Target, a YtxH domain-containing protein from Candidatus Magasanikbacteria: MGKFKKGLFLGGLIGAGLTWMSTTKKGREVRDEILDKAAEVYEDLKKKVMASEQYKKMTKSQFVSMVRDTVDKYAAKNGLADNVKTMMVKLVSAQWDRLRKEIAEKK

Starting design, an 89-residue minibinder: SRERRERERERLVRRLERKLERIKERIMREAERAGLSEEDIEEIEENLDISMDFLKYYFYNGDPDESDLNEALASFKESFEKEVEEYAQ

Modelled complex:
Amino acid sequence: MGKFKKGLFLGGLIGAGLTWMSTTKKGREVRDEILDKAAEVYEDLKKKVMASEQYKKMTKSQFVSMVRDTVDKYAAKNGLADNVKTMMVKLVSAQWDRLRKEIAEKK
Amino acid sequence: SRERRERERERLVRRLERKLERIKERIMREAERAGLSEEDIEEIEENLDISMDFLKYYFYNGDPDESDLNEALASFKESFEKEVEEYAQ
């Protein structure tokens, strides 16, 4: 897992919404702390989904449930507060369409 | 004192929350008036909520002041108004 996978999230609408926060060193540090954790969860889920053929049948709702389960385990292991868990779930769940496209392009 | 500083931060965060919700409601109405699809409106709402969560987290855990509040709100509003316009074209 790479340390800086924040590009996963910042290239779209999420990046636009964080423009002000990204203007200071402290804002970027706070932003990156959360985005790095979310990226770790996303990459872990991507590996699991691609290692199984579940992606052929998976709905967005099922993906979101998988995200919640993974974030809960990650948060318990790392002692994360509930608001950080909620932010991570939203961030990773928002990547469903990206994941589907990436899987379809990789045969 | 530290207690006074914490009460000031709490007031600032509550003010941020109220103003963010007002701006979100305006953005959602603008998206509807622009004729965006339900899917696009849902996507915009998801990203509004994510951005609001990040701003609240920063304000609660950092050391923001009144200037930061005004700047964050202006940037939030401008960014999402621009995104609605982009979706509408």

The site was largely helical and nonpolar. The binder's second helix lay against target L13 to M21, V30, I34, M87 and L91, with salt bridges to K60 and K90, while its third helix covered target L13, A16 and W20. All structures and binding outcomes here were computed, not measured.

When D to K at position 53 and Y to I at position 58 were introduced, predicted binding declined sharply. No reliable complex emerged. D53 had paired with target K90, which lysine would probably repel, and Y58 had reached from target W20 to V30, a long span for isoleucine. Either replacement could have been responsible.

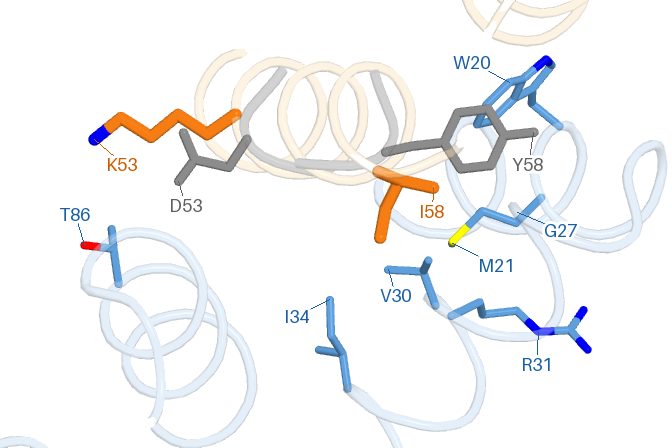
Replacements at binder positions 53 and 58 near target W20, M21, V30 and T86, with old side chains gray, new ones orange and target residues blue. Each close-up shows one of several predicted models, with close polar atoms joined by dashes; some don't hold up in repeat predictions, and the text doesn't count them.

With E to D at position 46 and I to V at position 50, predicted affinity fell. V50 still touched target I14, K90 and L91, but the shorter D46 lost the salt bridge to target K60, suggesting that reach mattered. Binder S51 also lost its hydrogen bond to target G17.

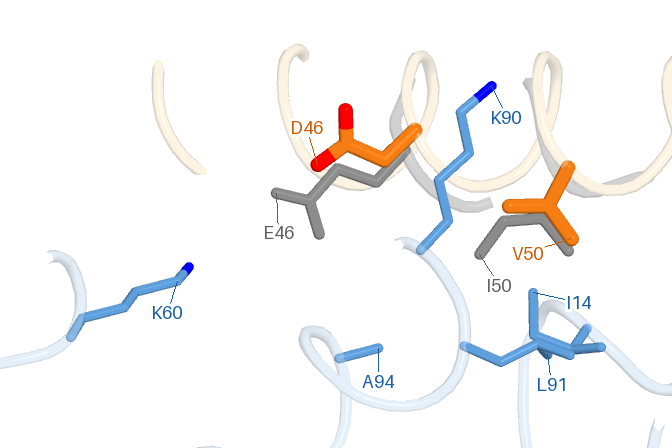
E to D at position 46 and I to V at position 50, with target I14, K60, K90 and L91.

Introduced together, I to S at position 50 and Y to I at position 58 gave much weaker predicted binding. The complex could not be placed with confidence. Small, polar serine seemed a poor partner for target I14 and L91, although the loss of the ring at 58 might alone have sufficed.

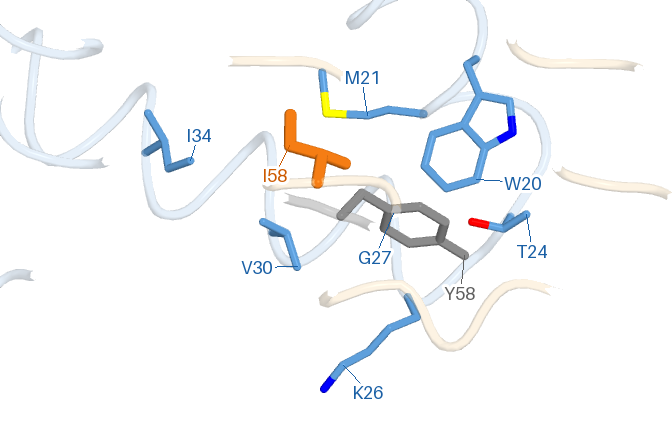
Y to I at position 58, with target W20, M21, K26 and V30.

The candidate with S to V at position 51 and G to S at position 62 was predicted to bind better. It became the running best. S51 had hydrogen-bonded to the backbone of target G17; valine gave that up but lay against both G17 and L18, plausibly a better match for this nonpolar patch. Loop position 62 made no lasting contact before or after, though an indirect contribution remained possible.

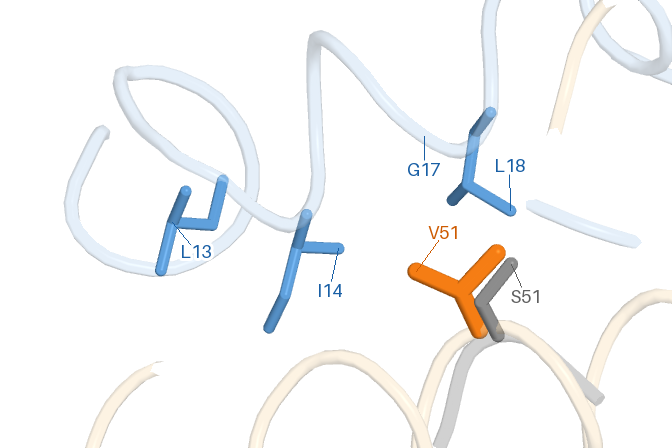
S to V at position 51, with target L13, I14, G17 and L18.

When Y to K at position 57 and D to A at position 68 entered the running best, predicted binding dropped steeply. The modeled arrangement was too uncertain to interpret. Y57 had rested on target V30, I34, V84 and M87, a greasy surface unlikely to welcome a charge, while D68 had touched target W20.

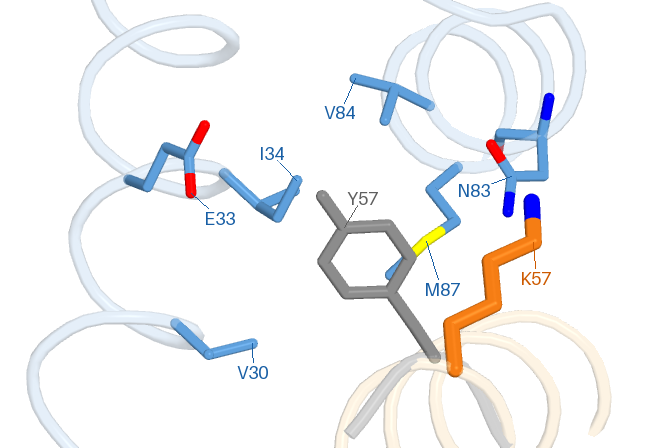
Y to K at position 57, laid onto the earlier design's pose, with target V30, I34, V84 and M87.

With F to L at position 54 and A to V at position 72, expected affinity fell a long way. No dependable binding geometry was found. F54 had sat among target L18, M21, I34, L35, M87 and L91, a pocket that leucine might underfill. Valine, which favors helices less than alanine, might also have crowded target W20.

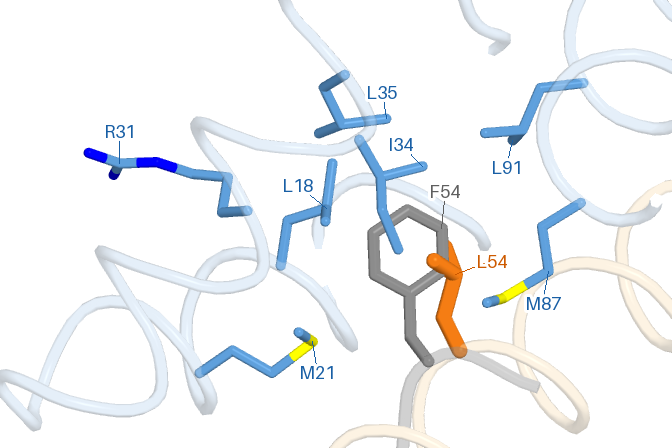
F to L at position 54, with target L18, M21, I34, L35, M87 and L91.

Introducing E to L at position 43 and E to Q at position 71 severely compromised predicted affinity. E43 had only grazed target L13, and leucine made no stable contact. Q71 lost glutamate's hydrogen bond and packing with target W20. Binder F59 also left W20, and Y58 left target M21 and V30. Despite new contacts elsewhere, this wider loosening may have been the cost.

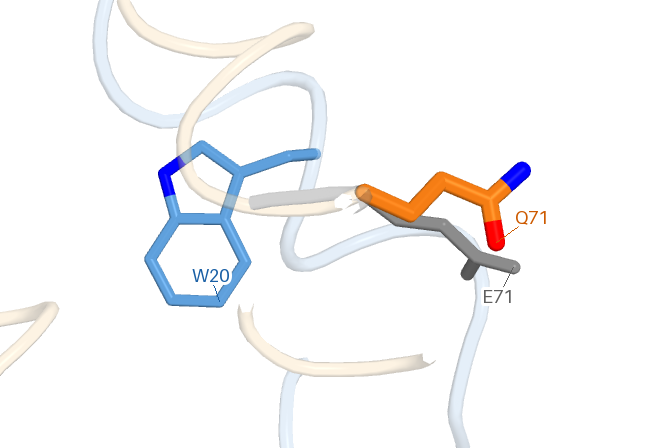
E to Q at position 71, with target W20.

The next candidate, I to M at position 50 with E to K at position 83, bound worse in the prediction. Methionine kept isoleucine's partners, but binder K83 held only target L13, losing A16. The salt bridge from binder E46 to target K60 disappeared, as in the earlier valine candidate, so changes at 50 may have disturbed it.

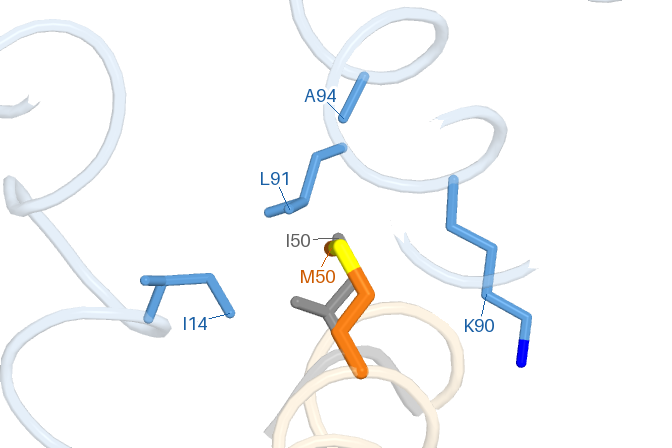
I to M at position 50, with target I14, K90, L91 and A94.

When L to Y at position 55 and P to L at position 64 were introduced, predicted binding improved. Both were carried forward in the new running best. L55 had touched only target W20, whereas tyrosine lay against L18, W20 and M21 and hydrogen-bonded to the G17 backbone. Binder Y58 gained hydrogen bonds to target T24 and the G27 backbone. L64 merely brushed W20, where proline had made no stable contact, so the ring and hydroxyl at 55 seemed the likelier source of the gain.

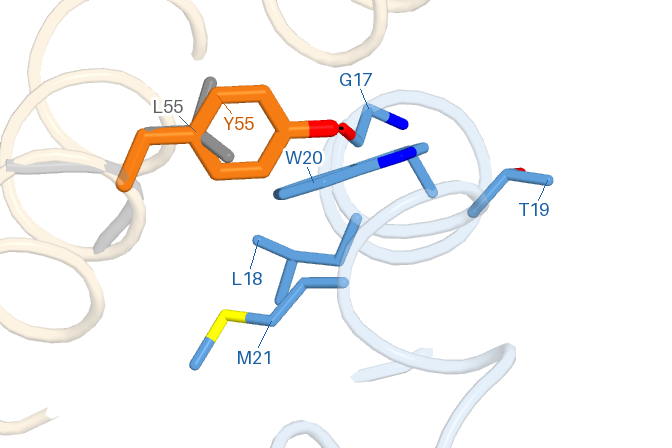
L to Y at position 55, with target G17 through M21.

With F to L at position 59 and E to P at position 71, computed affinity fell. L59 lost contact with target W20, and P71 scarcely reached it. Proline also lacks the backbone hydrogen needed within a helix, so it may have distorted the third helix. Binder L64 moved against W20, apparently without compensating.

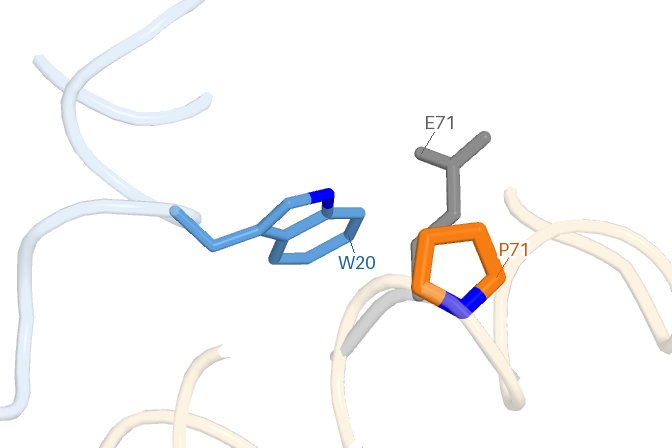
E to P at position 71, with target W20.

Introduced as a pair, E to Y at position 43 and S to F at position 75 left predicted affinity about the same. The running best stood. Y43 touched target L13 as glutamate had, and F75 extended beyond W20 to G17 and T19. However, binder Y55 lost target M21, and binder Y58 and S79 lost hydrogen bonds to the target backbone, perhaps canceling the added packing.

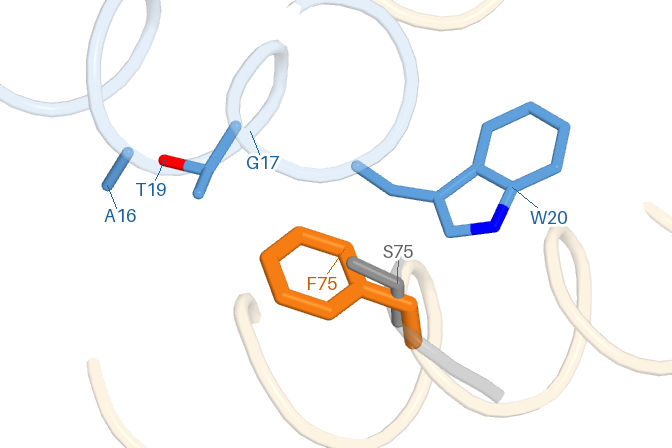
S to F at position 75, with target A16, G17, T19 and W20.

The candidate with N to R at position 47 and S to V at position 79 was expected to bind about as well as the running best, and was not kept. R47 retained target L13 and I14 and reached the A94 backbone with a hydrogen bond. V79 exchanged serine's hydrogen bond to target A16 for packing, while binder Y58 lost its bond to G27. The trades appeared to balance.

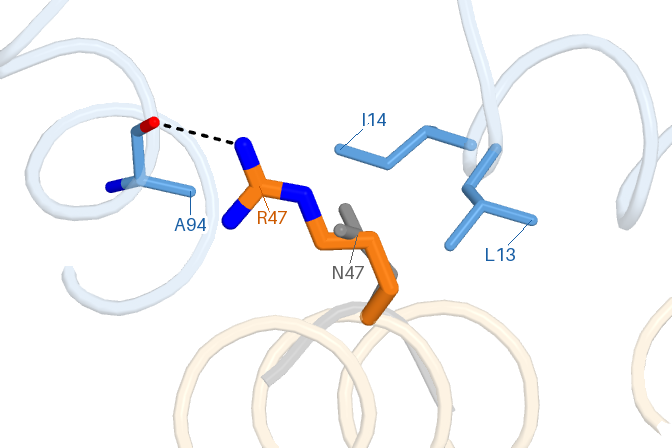
N to R at position 47, with target L13, I14 and A94.

When N to V at position 47 and Y to L at position 58 were introduced, predicted binding declined greatly. V47 added target L10 to its partners, but L58 lost target W20 and the hydrogen bonds to T24 and G27. Binder E43 also approached the like-charged target D97. Together with the isoleucine candidates, this suggested that 58 needed tyrosine's ring and hydroxyl, though it was never replaced alone.

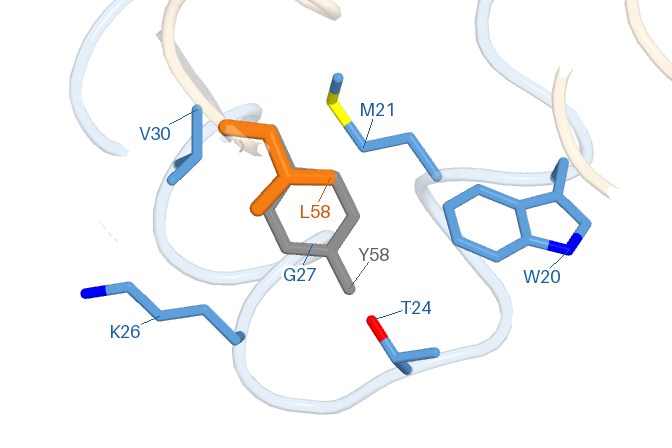
Y to L at position 58, with target W20, M21, T24 and G27.

With N to R at position 47 and S to F at position 75 combined, predicted affinity held steady, and neither was adopted. R47 touched target L13 and I14 without bonding to A94. F75 again added target G17 and T19, and the same losses at binder Y55, Y58 and S79 recurred, suggesting that its bulk displaced them.

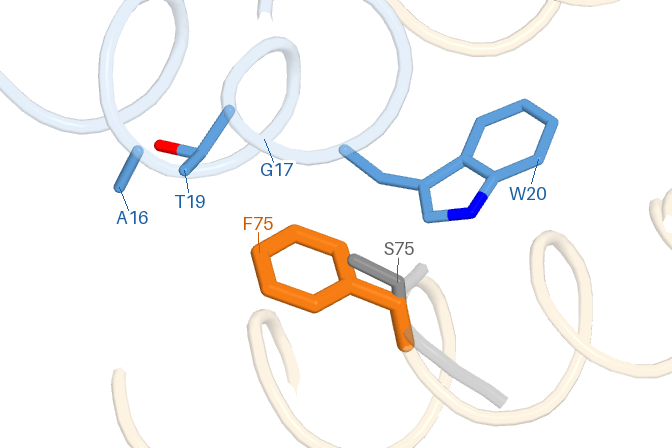
S to F at position 75, beside target A16, G17, T19 and W20.

Introducing E to V at position 71 and E to L at position 83 roughly conserved predicted affinity, leaving the running best in place. V71 stayed against target W20 without a hydrogen bond, so that bond appeared dispensable, at least in this pairing. L83 added target A16 to L13, while binder N47, Y55 and D68 lost some packing.

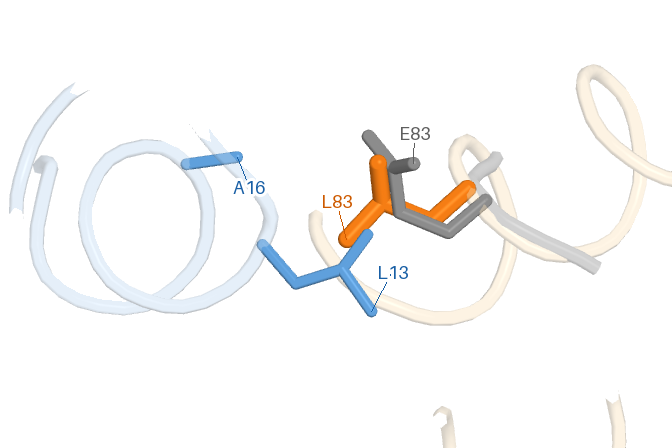
E to L at position 83, with target L13 and A16.

The candidate with L to Y at position 64 and A to R at position 72 was predicted to bind far worse. Y64 grazed target T24 instead of W20. R72 stayed on W20 and hydrogen-bonded to target T23, but binder Y55 lost target L18 and M21, and Y58 lost its bond to G27. As with valine earlier, a side chain larger than alanine may not have fitted beside W20.

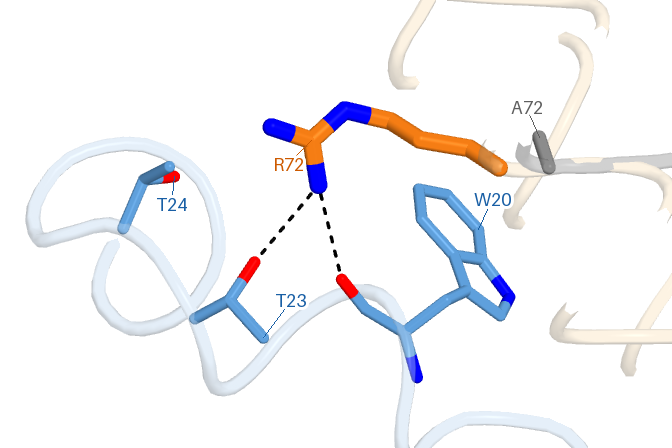
A to R at position 72, with target W20, T23 and T24.

When Y to H at position 55 and F to R at position 59 were introduced, predicted binding fell drastically. No credible complex was obtained. Histidine probably could not reproduce tyrosine's packing and reach to target G17, and arginine put a charge where phenylalanine had covered target W20.

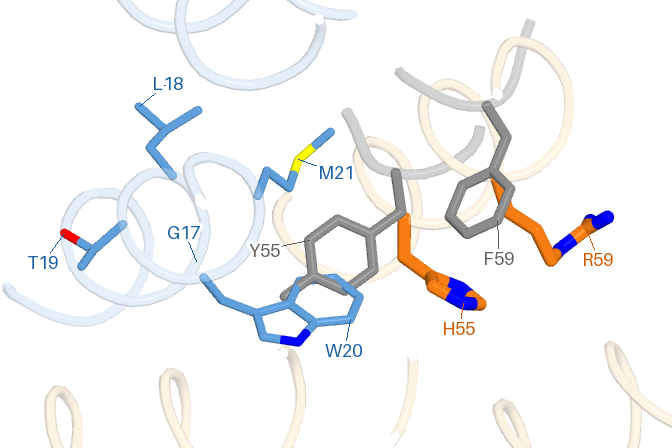
Y to H at position 55 and F to R at position 59, with target G17 through M21.

The best design overall carried S to V at position 51, L to Y at position 55, G to S at position 62 and P to L at position 64. It had a confidently modeled interface and better predicted binding than the start.

Final design: SRERRERERERLVRRLERKLERIKERIMREAERAGLSEEDIEEIEENLDIVMDFYKYYFYNSDLDESDLNEALASFKESFEKEVEEYAQ

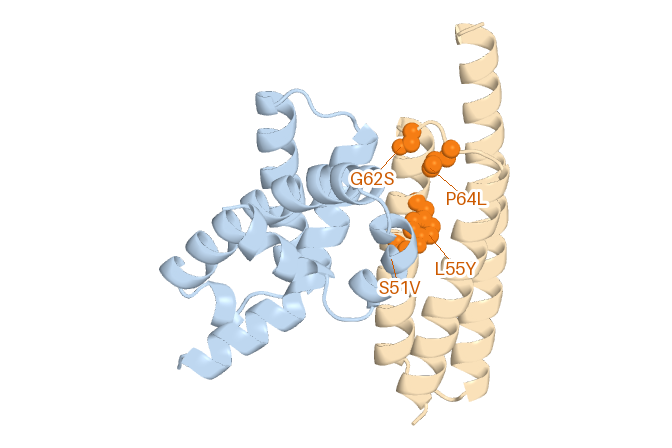
The final complex, with the target pale blue, the binder pale orange and side chains that differ from the start as orange spheres.

The predictions favored an aromatic core on the binder's second helix: F54 in the nonpolar pocket, Y57 against target V30 and M87, F59 on target W20, and Y55 and Y58 combining ring packing with hydrogen bonds. Around it, they favored I50, a small nonpolar residue at 51, and acidic E46 and D53 facing target K60 and K90. Beside target W20, they favored alanine at 72 and a residue at 71 that stayed in contact. Positions 43, 47, 75, 79 and 83 tolerated some replacements without a net gain. Because replacements came in pairs, these assignments remained inferences, but the predictions weighed against shrinking or charging the aromatics, placing proline in the third helix, and adding bulk that loosened Y55 and Y58.